The starting design is a 69-residue minibinder that lays three strands and a helix against its target, a HicB family antitoxin of a type II toxin-antitoxin system from Gammaproteobacteria.

Target sequence: MLSYKGFLAQIEYEPKTDTLIGEVINAEDVLIFEGSSVKQLKQRFAAVIDDYLTMRSEEGLSNPRPLIGRFTVTLALEDQQKVVNAAAREDVGVQIWLNREIQELLSRFPDSRDCA

Starting design: ELRVVVREVEREPGQVRYIVRLSRGGISAFFYVMKNSDKLEVLVARAVERLGVDLAEAVERVREALRRQ

Predicted complex (target, then binder):
Amino acid sequence: MLSYKGFLAQIEYEPKTDTLIGEVINAEDVLIFEGSSVKQLKQRFAAVIDDYLTMRSEEGLSNPRPLIGRFTVTLALEDQQKVVNAAAREDVGVQIWLNREIQELLSRFPDSRDCA
Amino acid sequence: ELRVVVREVEREPGQVRYIVRLSRGGISAFFYVMKNSDKLEVLVARAVERLGVDLAEAVERVREALRRQ
């Protein structure tokens, strides 16, 4: 993932145009950019963020802070039911149950954010 | 209702780039494009996935806005 001013972007290859498409995952608005090289992609990422912040300021809106990241997963119906049942068994909401299980899973991996 | 705003953001000899904002229902989508870019439809398609507007309508609106630049 690319990072700029606290914003994070995922990169995907778009075969229709033979280019790389970036989409910001932690902004409240949709921010999309494209490039045909890594250098160009990084430049366009920084530019779209800077112009986004400028446009919001010129319209009298507060500049947004990067949000906590959000991922969407697609589950087969059977797996979705297992998650719902597991959360209900513990008398908690699905969101709380998933966050806890993900945090437990992540505790098995080194924390790369402590690179200092 | 779809709102389209276009602004010139970079000028180089032979290349002018614009930032495009599509807005509907309190959600905005932003991307860069050059006038007459062959990537416009793909970028608009990515932008409108979360806005719930017709792709052909959005592309036409953005092309018209770019044409006025």

All structures and rankings here are model predictions, not experimental results.

The binder's third strand pairs with a target strand through backbone hydrogen bonds to target V30 and I32. On one side, binder I19, F30 and Y32 rest against a target helix, while binder R7 and R21 form salt bridges with that helix's E58 and E59. On the other, the binder's helix covers the target's strands, with binder R46 and R50 reaching glutamates. Each round makes one mutation in the best design so far.

## Round 1: E41R

E41R leaves the ranking essentially unchanged. Neither side chain at this helix position holds a steady target contact, which may explain why reversing the charge matters little. The starting design stays.

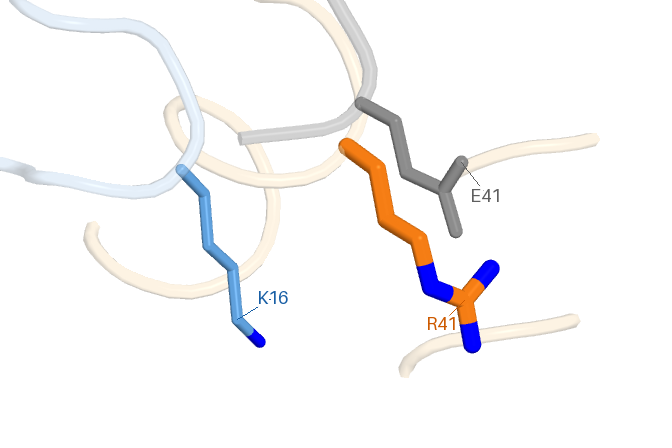
E41R near target K16, with the old side chain gray, the new one orange and the target blue. The close-ups each come from a single predicted structure, whose polar contacts are dashed; the text goes by what most predictions agree on, which may be fewer bonds.

## Round 2: L43V

L43V ranks about the same and is not kept. Leucine on the binder's helix lies against target E34, whereas the shorter valine meets target I32. One packing contact seems to stand in for another.

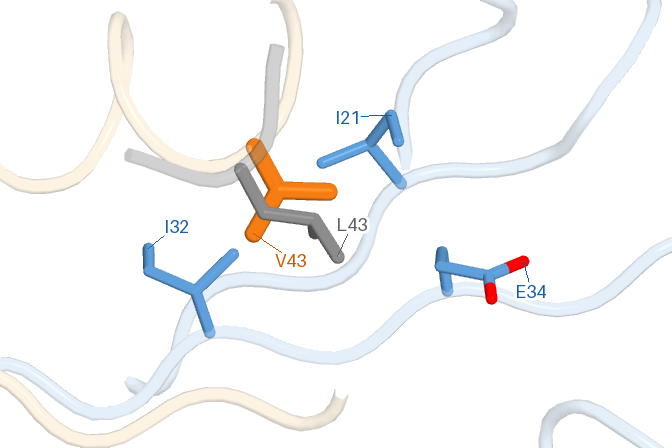
L43V with target I21, I32 and E34.

## Round 3: S28A

With S28A, the ranking holds level. This third-strand residue bonds to target D29 and V30 through its backbone, which alanine does too, so the hydroxyl appears dispensable. Serine remains.

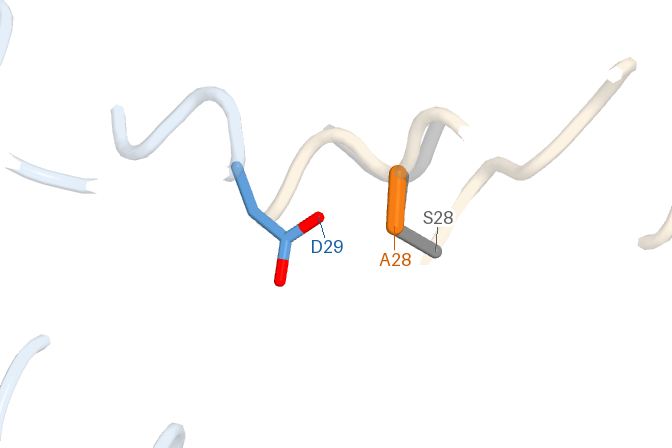
S28A beside target D29.

## Round 4: A47W

A47W is a predicted loss. Alanine on the binder's helix only grazes target I32, and the tryptophan variant cannot be placed reliably on the target. The large ring may lack room, but there are no dependable contacts to confirm it.

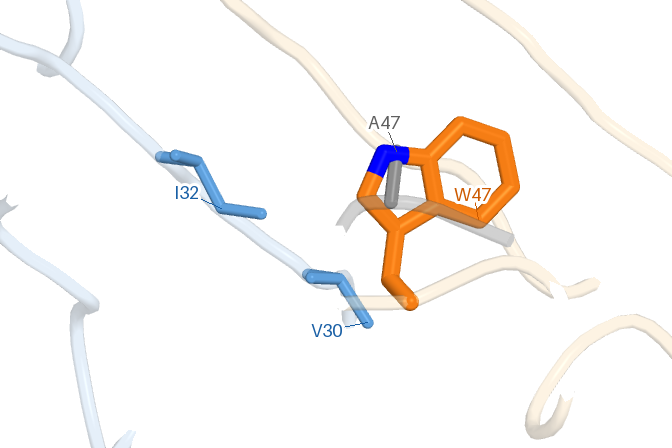
A47W with target V30 and I32.

## Round 5: F30Y

F30Y ranks higher and is carried forward. Both rings sit among target D29, L31, Y52 and M55, and the strand pairing is preserved, though binder S28 stops packing against target D29. A hydroxyl may suit this partly polar setting, but no new hydrogen bond accounts for the gain.

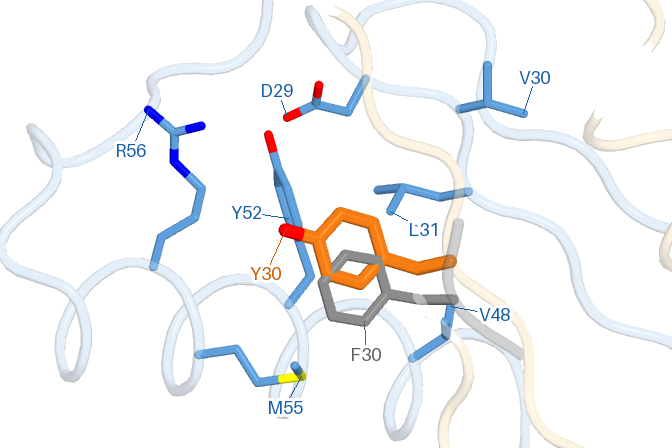
F30Y among target D29, L31, Y52 and M55.

## Round 6: Y32F

Y32F ranks lower. The third-strand tyrosine hydrogen-bonds to target D51 and the backbone of target A47. Phenylalanine keeps the packing against target A47, V48 and D51 but loses both bonds, suggesting that a ring here needs its hydroxyl to fit among polar groups.

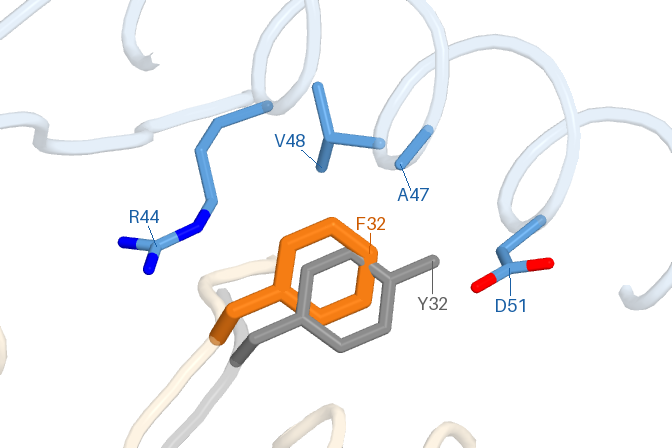
Y32F facing target R44, A47, V48 and D51.

## Round 7: R50M

A predicted loss follows R50M. Arginine on the binder's helix touches target V30 and forms a salt bridge with target E23. Methionine retains only the packing, and escaping the like charge of target R70 apparently does not make up for that.

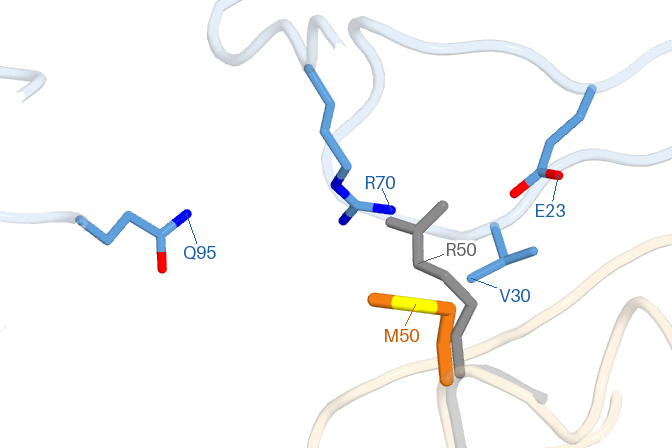
R50M with target E23, V30, R70 and Q95.

## Round 8: R50I

R50I also ranks below the best design so far. Isoleucine likewise reaches target V30 but cannot pair with target E23. Two differently shaped hydrophobic residues fall short, which points to the charge as useful, and arginine stays.

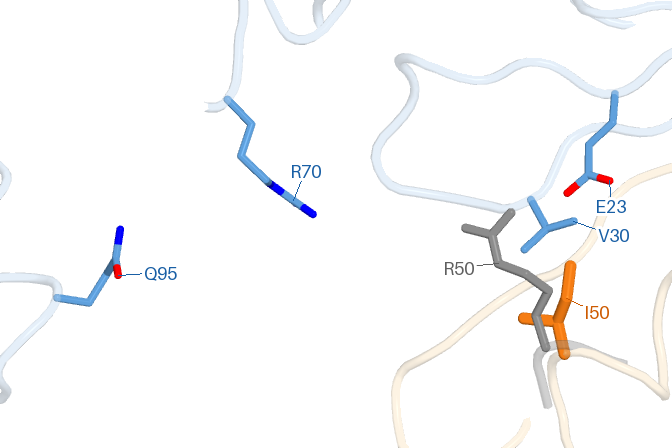
R50I near target E23, V30, R70 and Q95.

## Round 9: M34Y

M34Y brings a large predicted gain and is kept. Methionine on the third strand has no lasting target contact, while tyrosine hydrogen-bonds to target R44. The rigid ring probably extends the interface along the target helix. Elsewhere, binder K39 gains a salt bridge to target E34, and binder R50 loses its bridge to target E23.

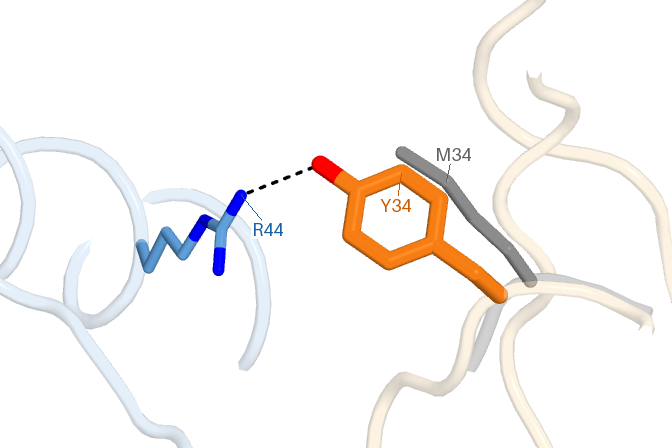
M34Y beside target R44.

## Round 10: Y30V

Y30V ranks far lower. Valine preserves the backbone pairing and touches target L31, but no longer reaches target Y52 and M55. Although valine generally suits strands, this position seems to need a side chain long enough to span the gap to the target helix.

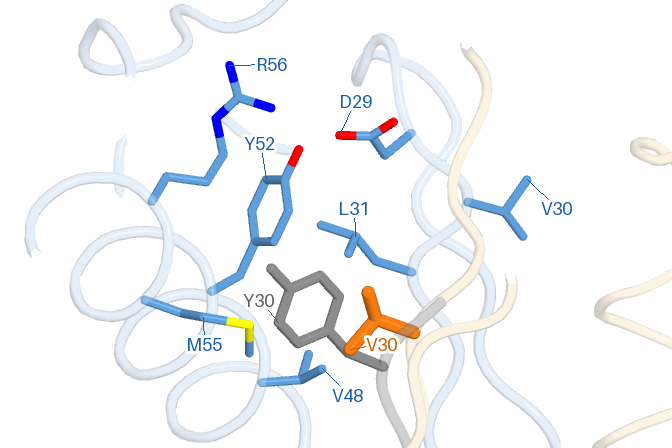
Y30V among target D29, L31, Y52 and M55.

## Round 11: Y34V

The predicted loss from Y34V is large. The hydrogen bond to target R44 disappears, and valine finds no steady partner. Methionine has none either, so tyrosine's advantage likely lies in engaging that arginine.

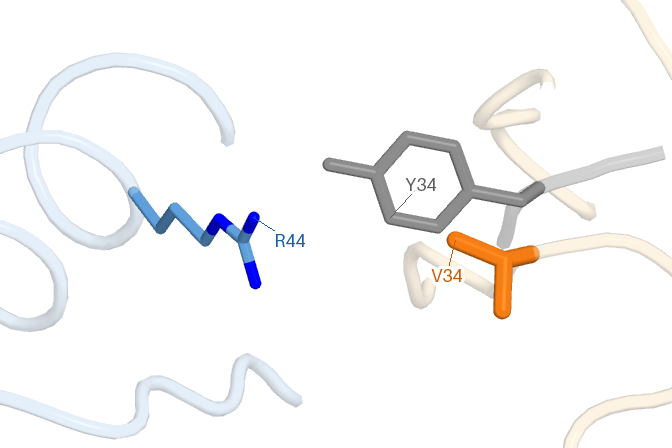
Y34V next to target R44.

## Round 12: Y32I

Y32I is a predicted gain and joins the best design so far. Isoleucine gives up tyrosine's hydrogen bonds but packs against target R44 and D51 as well as A47 and V48. Its neighbours adjust: binder V5 meets target M55, binder V9 meets target D51, and binder R7 bridges to target E59, while binder Y34 loses its hydrogen bond to target R44. A compact, branched residue may let the sheet settle better against the target helix, a compensation that phenylalanine apparently cannot offer.

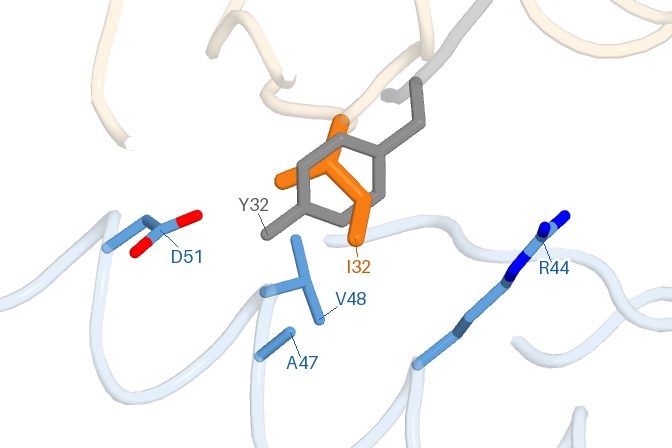
Y32I facing target R44, A47, V48 and D51.

## Round 13: I27R

I27R makes no appreciable difference and is set aside. Isoleucine on the third strand just brushes target V30, and arginine makes no consistent contact, so there seems little to lose here.

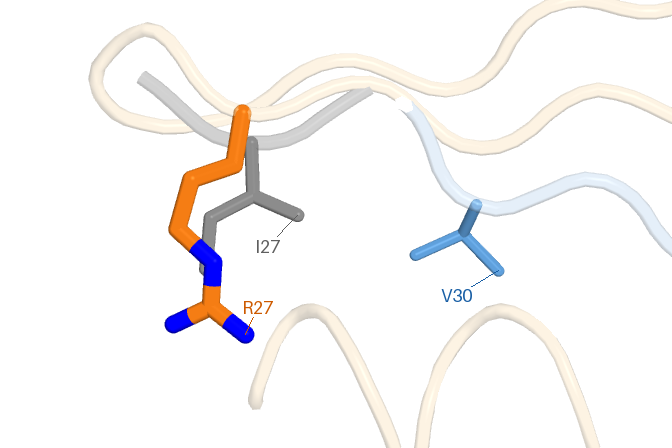
I27R near target V30.

## Round 14: K39R

K39R ranks on a par with the best design so far. Lysine on the binder's helix hydrogen-bonds to target T19 and touches target E34. Arginine packs against target T17, T19 and E34 and forms a salt bridge with the last. The exchange appears even, and lysine stays.

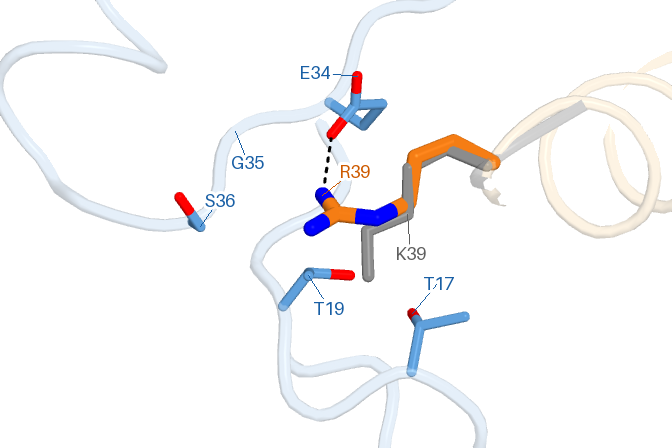
K39R with target T17, T19 and E34.

## Round 15: L43H

The design ranks lower with L43H. Leucine now rests on target F33 and E34, while histidine meets target I32 and E34. Binder K39 also loses its bond to target T19, and binder R46 its bridge to target E23. Since valine is tolerated in an earlier background, the polar ring may disturb the helix more than an aliphatic residue does.

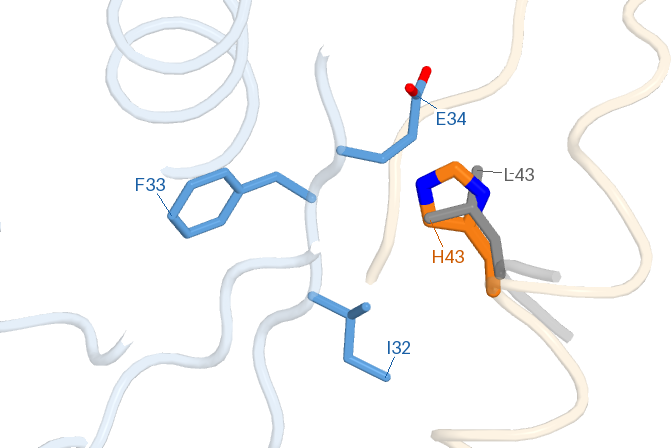
L43H against target I32, F33 and E34.

## Round 16: A29L

A29L yields neither a predicted gain nor a loss. Leucine on the third strand keeps alanine's contact with target V30 and adds target I32, but binder R50 comes away from target V30. These changes may cancel, and alanine remains.

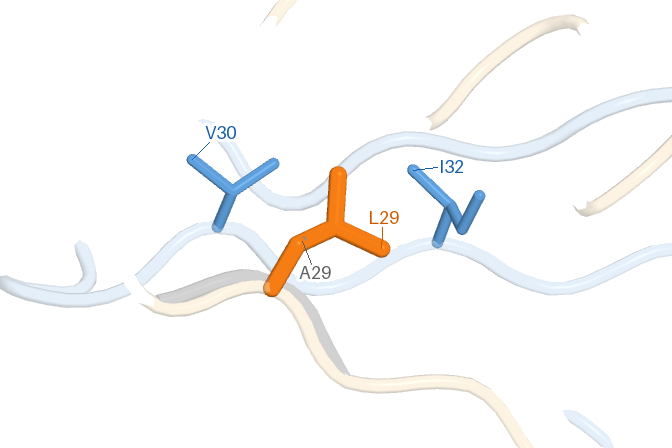
A29L with target V30 and I32.

## Round 17: I19F

I19F leaves the ranking about where it is. Both second-strand residues cover target D51, Y52 and M55. The ring finds no new partner, and binder V5 and R21 lose touch with target M55, so the extra bulk seems to add nothing overall. Isoleucine stays.

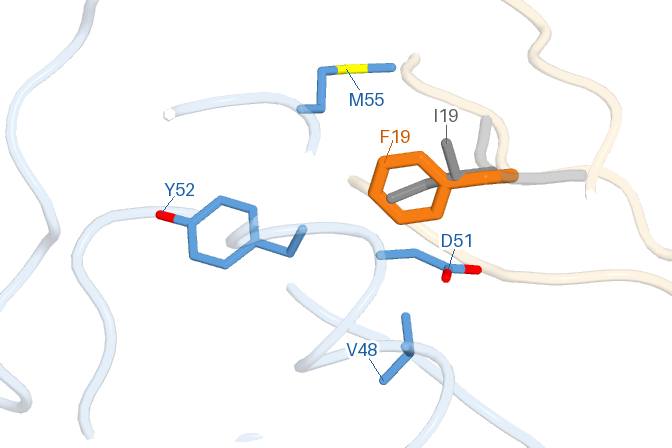
I19F facing target V48, D51, Y52 and M55.

## Round 18: I32F

I32F produces a large predicted loss. Phenylalanine still touches target R44, A47 and V48 but drops target D51, and binder K39 loses its bond to target T19. As in round 6, it fares poorly, plausibly because it has tyrosine's bulk without its hydrogen bonds and lacks isoleucine's compact fit.

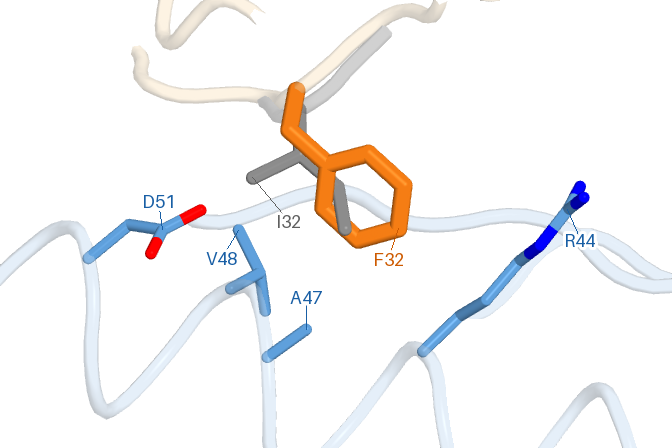
I32F with target R44, A47, V48 and D51.

## Round 19: R7K

R7K ranks roughly level and is not adopted. Arginine on the first strand bridges to target E58 and E59 and packs against target M55 and E59. Lysine keeps only the bridge to target E58, suggesting that a positive charge near this acidic patch is enough.

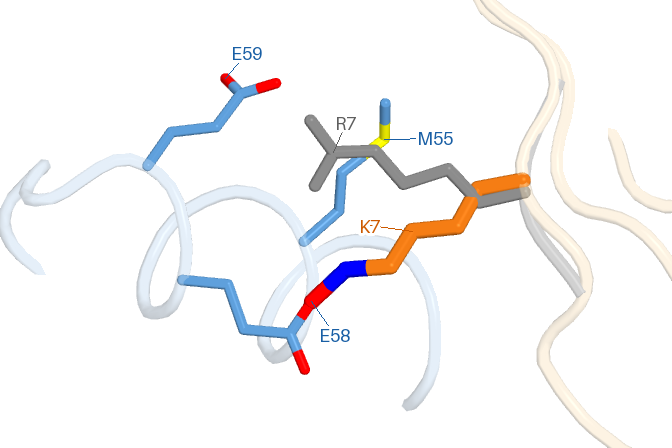
R7K near target M55, E58 and E59.

## The best design overall

The best design comes from round 12 and carries F30Y, Y32I and M34Y, all on the third strand. It ranks far higher than the start, and its interface is predicted with confidence.

Final design: ELRVVVREVEREPGQVRYIVRLSRGGISAYFIVYKNSDKLEVLVARAVERLGVDLAEAVERVREALRRQ

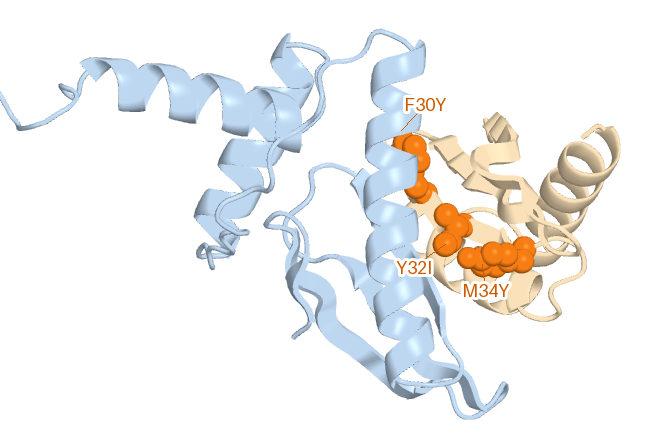
The final complex, with the target pale blue, the binder pale orange and side chains that differ from the start as orange spheres.

## What this target wants

The predictions favor a binder strand that pairs with the backbone of target V30 and I32 and presents three alternating side chains to the target helix. Binder position 30 does best with an aromatic ring, preferably tyrosine, reaching target Y52 and M55. Binder position 32 prefers isoleucine against target A47, V48 and D51, with tyrosine second. Binder position 34 favors tyrosine against target R44.

Around this core, the models favor positive residues facing the target's glutamates, most clearly arginine at binder position 50, while either lysine or arginine serves at 7 and 39. An aliphatic residue suits binder position 43. In the binder, the predictions argue against valine at 30 or 34, phenylalanine at 32, histidine at 43, tryptophan at 47 and hydrophobic replacements at 50.